Q: The target is a SinR family protein from Propionispora.

Target sequence: MIYIITYNMKVDHPNYDKVSTAIQSLGQAVPALKSVWLLDSQYDANQVFETLGRYLQHDDRLFVAEITDNSMGWIDQPASFWLSQKFGLY

Starting minibinder: SKKKKPGRMTPEEIEEMEEEIEELLEEFLKNVGKFKNYEEFMKAFKKLMKEVLEVMFDYGAPFNSRGFRKLEDAFFEIALKAFEKAVQ

Backbone model:
Amino acid sequence: MIYIITYNMKVDHPNYDKVSTAIQSLGQAVPALKSVWLLDSQYDANQVFETLGRYLQHDDRLFVAEITDNSMGWIDQPASFWLSQKFGLY
Amino acid sequence: SKKKKPGRMTPEEIEEMEEEIEELLEEFLKNVGKFKNYEEFMKAFKKLMKEVLEVMFDYGAPFNSRGFRKLEDAFFEIALKAFEKAVQ
């Protein structure tokens, strides 16, 4: 399952780096935009959300959604190649 | 050619990208008669489409899975017709 993960937390947040590490522990992952990741994981969205939610504080926000090839965007170029390969475009 | 950041493209950049992509197809078509069978044709066509995608991203084109598949279908129709004619 391919997920887009977006979160709202300050760069000086005590767990800022822990969120990116936790995403990468859940499967193959690539940053796509500032505070936006793509994740290929065997876990469902609730499991991904619960794992990442452990690092959030009161005012932080998190959104996890599965995506399909019905998607388009100007994202970081390595993420574009990564996503293209995941959807079998090459 | 210099890699561009992903983002809005100028009309000139779009035209340049499209010209490079068309050149890739033209070169493929010039050589289509060299493929011995459908398997060799398909392998070369998949390589062509990978090169097309690389050109698009080098120009800063967006990720667009369904748009790329439409382009691939159009190119495949042209390439397959040329291959079938060459094997007659």

All structures and binding effects here are computed predictions, not measurements.

Is the E54Q variant a weaker or stronger partner for the target?

A: Stronger, the prediction says, so it becomes the current lead. In the binder's second helix, Gln54 keeps glutamate's contact with target Phe81 and adds a hydrogen bond to target Gln77. A neutral amide probably suits this partly aromatic patch better than an acid.

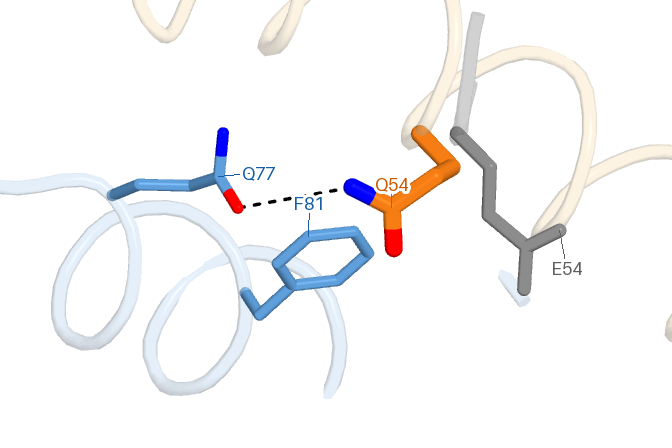
E54Q beside target Gln77 and Phe81, with the old side chain gray, the new one orange and target residues blue. Only one of the repeated predictions is pictured each time, with dashes for its possible hydrogen bonds; only those that persist from model to model count as bonds in the text.

Q: Would R66L disrupt binding?

A: Yes, predicted binding weakens. Arg66, in the binder's third helix, forms a salt bridge with target Asp69 and touches Asn70. Leucine keeps only the Asn70 contact and offers the acid no complementary charge.

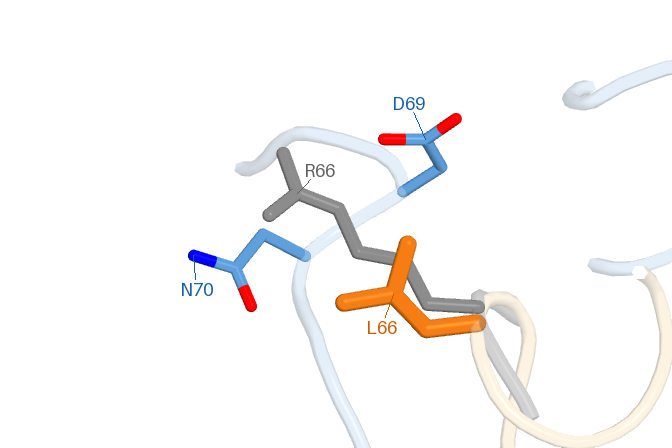
R66L beside target Asp69 and Asn70.

Q: Is G7R/Q54E an upgrade over the current lead?

A: No, it's a large predicted downgrade. Binder loop position 7 keeps its backbone hydrogen bond to target Trp74, but restoring Glu54 forfeits the bond to target Gln77. That reversal likely explains part of the drop; the arginine's share is unclear.

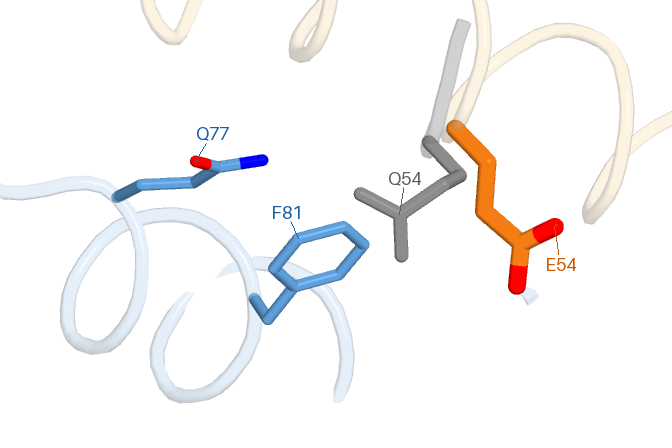
Q54E beside target Gln77 and Phe81.

Q: Does binding rise after N64L/R66A?

A: No, it is predicted to fall sharply. The binder gives up loop residue Asn64, which rests against target Met72, and Arg66, which pairs with target Asp69. No reliable bound arrangement emerges, so the new contacts are unknown.

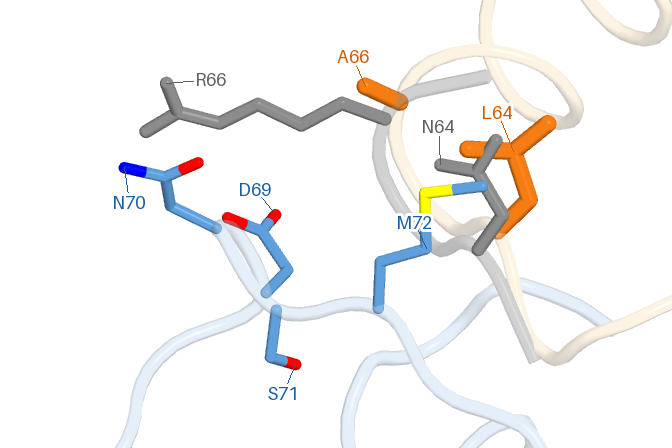
N64L/R66A with target Asp69, Asn70, Ser71 and Met72.

Q: Tell me what K46E/L53W does to affinity.

A: It greatly lowers predicted affinity. Both original second-helix residues touch target Tyr90. Glu46 loses that contact, while Trp53 keeps it and reaches target Ser84, and two hydrogen bonds to target Gln77 disappear. Charge reversal, bulk or both could be responsible.

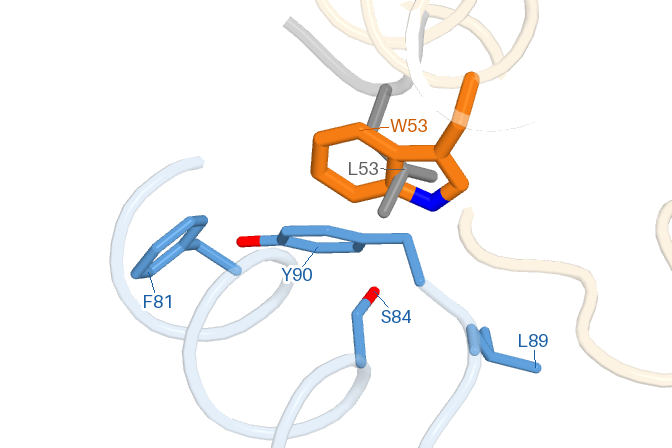
L53W among target Phe81, Ser84, Leu89 and Tyr90.

Q: Does F63M make a weaker or stronger partner?

A: Much weaker, in the model. The binder's loop residue Phe63 nestles among target Ser71, Ile75, Ser80, Leu83, Ser84 and Phe87. Methionine preserves the backbone hydrogen bond with target Gly73 but loses Ser71, Ile75 and Phe87, suggesting that this pocket needs a broad ring.

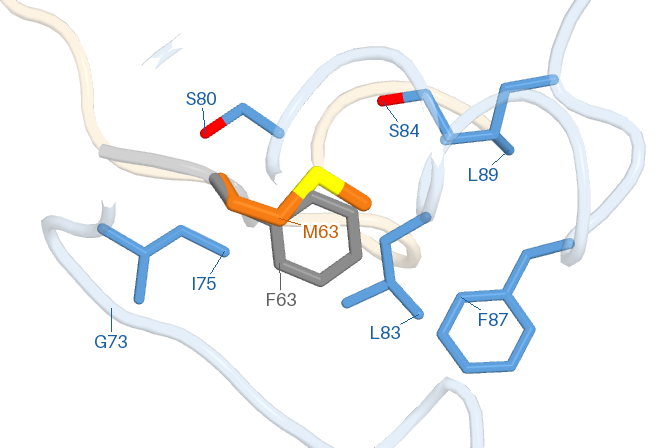
F63M among target Gly73, Ile75, Leu83, Ser84 and Phe87.

Q: Would L53I/Q54K disrupt binding?

A: Yes, binding is expected to suffer. Binder Ile53 still touches target Tyr90, and Lys54 still touches target Phe81, but the hydrogen bond from position 54 to target Gln77 is gone. That may matter, though the edits' effects can't be separated.

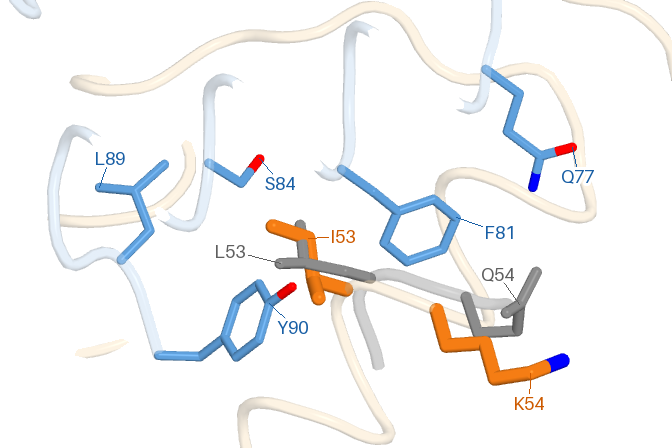
L53I/Q54K near target Gln77, Phe81 and Tyr90.

Q: Is Q54Y an upgrade?

A: No, it's a predicted downgrade. The tyrosine lies against target Phe81 and Tyr90 but lacks glutamine's bond to Gln77. Extra aromatic contact apparently doesn't repay that loss.

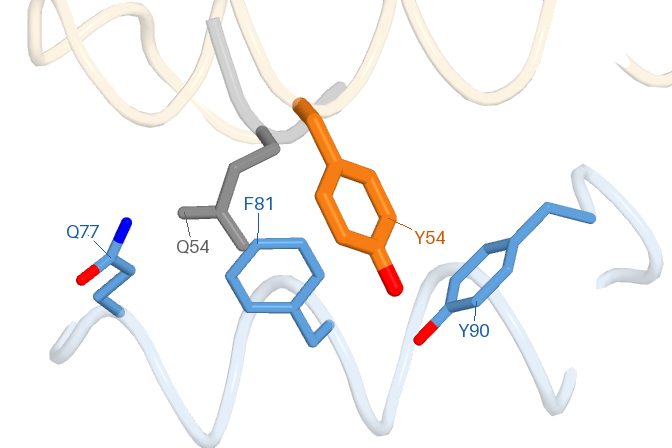
Q54Y beside target Gln77, Phe81 and Tyr90.

Q: Determine whether binding rises after L53F.

A: No, computed binding falls steeply. Phenylalanine keeps leucine's contact with target Tyr90 and adds Leu89, yet binder Gln54 loses its bond to target Gln77. The larger ring may nudge the helix out of its preferred position.

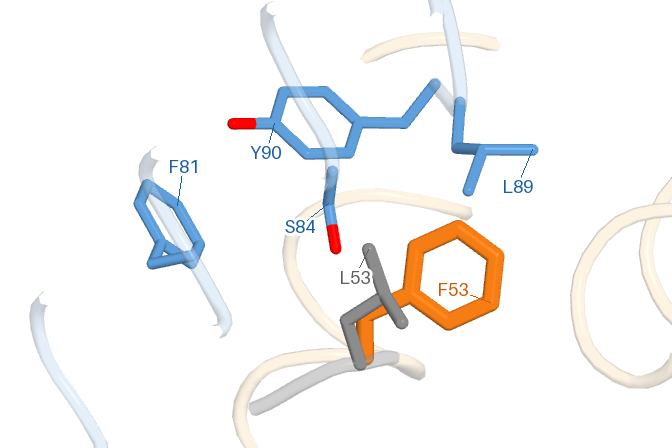
L53F among target Phe81, Ser84, Leu89 and Tyr90.

Q: What does K50R/S65G do to affinity?

A: It raises predicted affinity, and both edits join E54Q in the current lead. In the second helix, Arg50 reaches target Phe81 as well as the Tyr90 that lysine touches. In the third, Gly65 trades serine's contact with target Asp69 for a backbone hydrogen bond with target Ser71, perhaps because glycine allows a closer approach. Either edit could supply the gain.

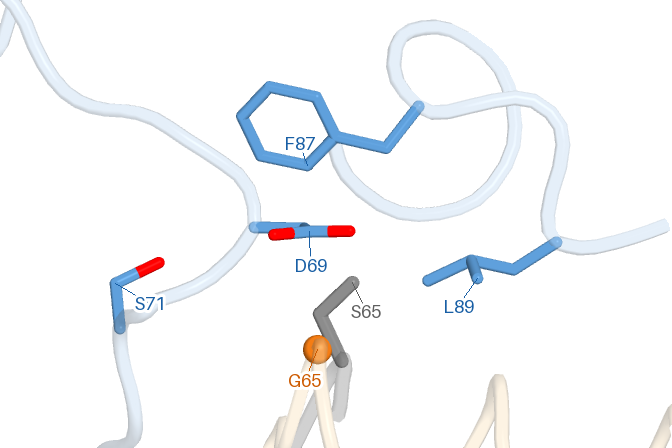
S65G near target Asp69, Ser71, Phe87 and Leu89.

Q: Is the D58Y variant weaker or stronger?

A: Weaker, by prediction. Asp58, in the binder's second helix, hydrogen-bonds to target Gln77, whereas tyrosine only grazes it. A short polar group seems better suited here.

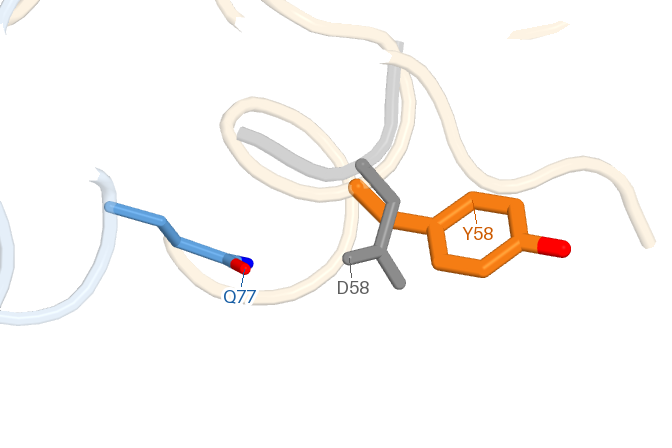
D58Y beside target Gln77.

Q: Would R66K disrupt binding?

A: No, modelled binding looks undisturbed, and the current lead keeps Arg66. Lysine loses the salt bridge but retains the backbone hydrogen bond to target Asp69 and contact with Asp69 and Asn70. A long, positive side chain may matter more than that particular bridge.

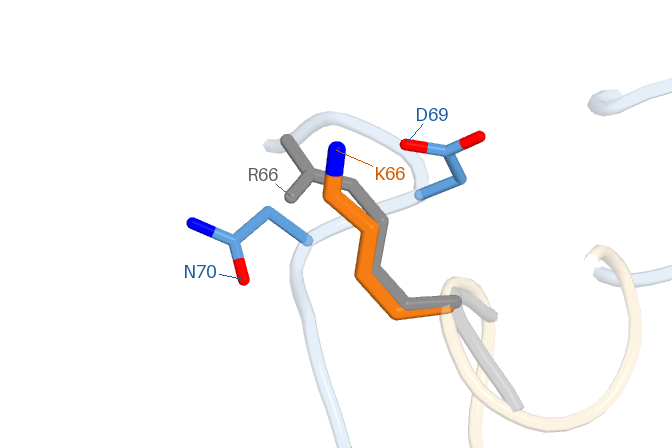
R66K beside target Asp69 and Asn70.

Q: Is R50Q/R66D an upgrade over the current lead?

A: No, it's a major downgrade in the model. Binder Gln50 keeps target Tyr90 but loses Phe81. Binder Asp66 hardly meets target Asp69, losing both the salt bridge and the backbone bond. Repulsion between the acids is plausible, although neither edit is seen alone.

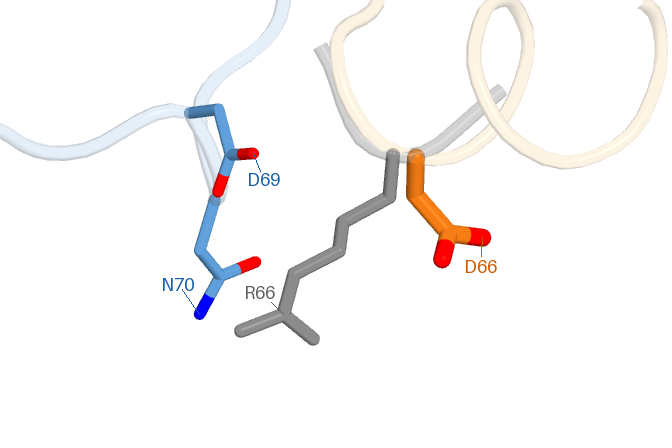
R66D beside target Asp69 and Asn70.

Q: Does binding rise after L53M/G65S?

A: No, it is expected to fall. Binder Met53 extends beyond target Tyr90 to Phe81, Ser84 and Leu89, while the restored Ser65 loses the backbone bond to target Ser71. Binder Lys46 and Met49 also leave Tyr90, so added contact at one position comes with losses elsewhere.

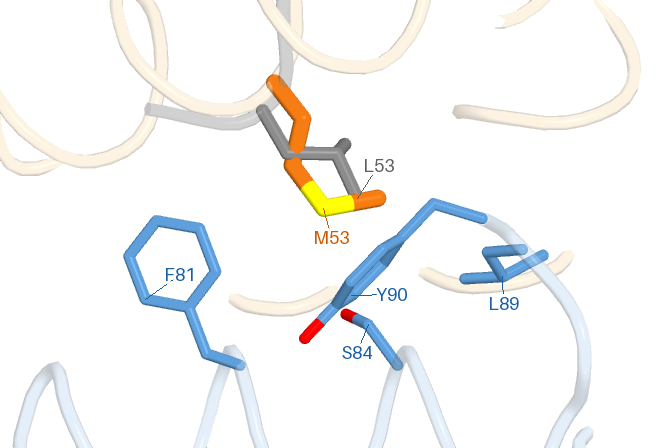
L53M among target Phe81, Ser84, Leu89 and Tyr90.

Q: Tell me what F57W does to affinity.

A: It lowers computed affinity substantially. Phe57, in the binder's second helix, sits against target Gln77, Ser80 and Phe81. Tryptophan gains a backbone hydrogen bond with Gln77 but loses Ser80, and binder Lys46 and Met49 lose target Tyr90. The double ring is probably too bulky.

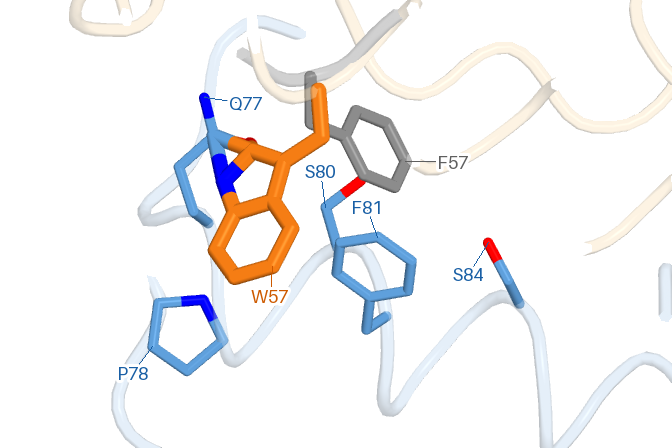
F57W near target Gln77, Ser80 and Phe81.

Q: Is K46M a weaker or stronger partner?

A: Apparently neither, according to the prediction, so Lys46 stays. Methionine still leans on target Tyr90, and lysine's hydrogen bond to the backbone of target Gly88 seems dispensable.

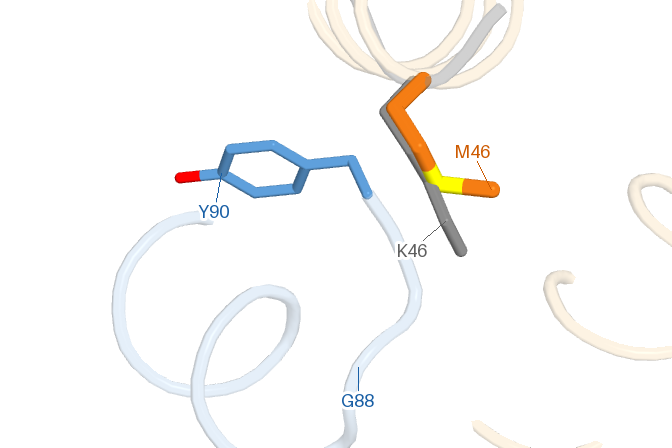
K46M beside target Gly88 and Tyr90.

Q: Would F63E/E72Q disrupt binding?

A: Yes, severely in the prediction, which yields no trustworthy complex. Glu72, in the binder's third helix, only brushes target Gly88 and Leu89, whereas binder Phe63 fills a largely nonpolar pocket. Putting a charge in that pocket is the likelier cause, but the pair can't establish it.

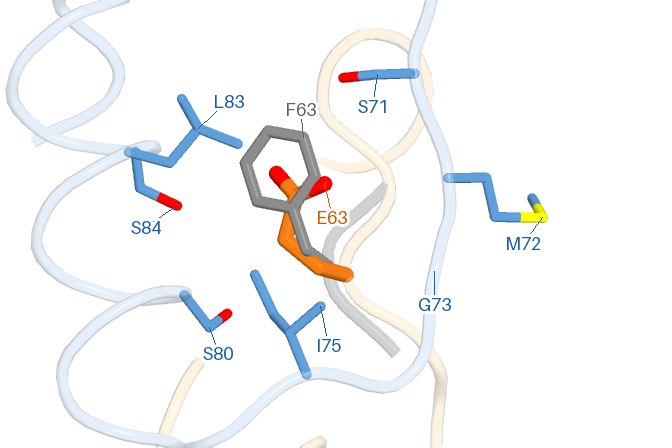
F63E with target Ser71, Gly73, Ile75, Leu83 and Ser84.

Q: Is E72Y an upgrade?

A: Yes, it's a predicted upgrade, and it joins the current lead. Tyrosine settles against target Leu89, which glutamate scarcely reaches. A ring probably suits that nonpolar side chain well enough to offset lost contacts, including binder Gly7's bond to target Trp74.

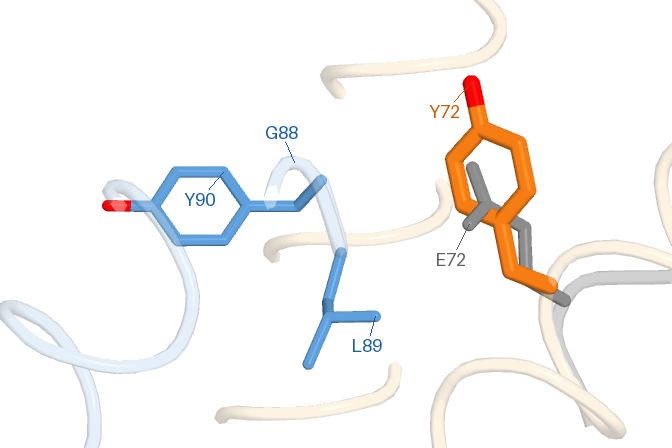
E72Y beside target Gly88, Leu89 and Tyr90.

Q: Which design is best overall?

A: The one carrying K50R/E54Q/S65G/E72Y, which is predicted to bind far better than the start.

Final sequence: SKKKKPGRMTPEEIEEMEEEIEELLEEFLKNVGKFKNYEEFMKAFKKLMREVLQVMFDYGAPFNGRGFRKLYDAFFEIALKAFEKAVQ

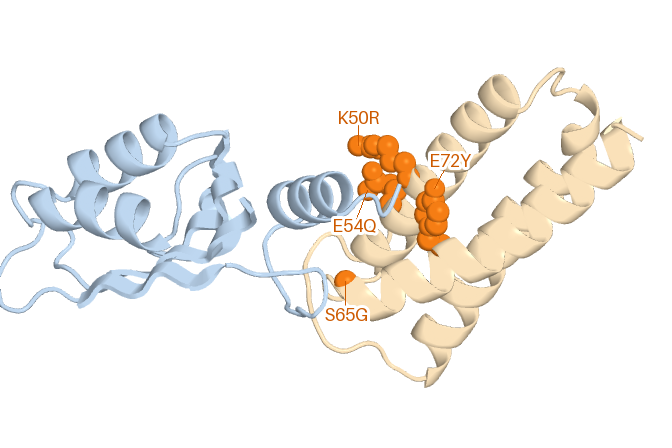
The final complex, with the target pale blue, the binder pale orange and side chains that differ from the start as orange spheres.

Q: What does this target want from a binder?

A: The predictions favor phenylalanine at binder position 63, against target Leu83 and Phe87, and at 57, against target Ser80 and Phe81. Along the binder's second helix, they favor Leu53 on target Tyr90, with Gln54 and Asp58 as polar groups near target Gln77. In the third helix, they favor arginine or lysine at 66, near target Asp69, and tyrosine at 72, on target Leu89. Binder Arg50 and Gly65 are favored as a pair, one spanning target Phe81 and Tyr90 and the other bonding to the backbone of target Ser71.

The predictions argue against larger rings at binder positions 53 and 57, tyrosine at 54 or 58, removing the ring at 63, and uncharged or acidic side chains at 66.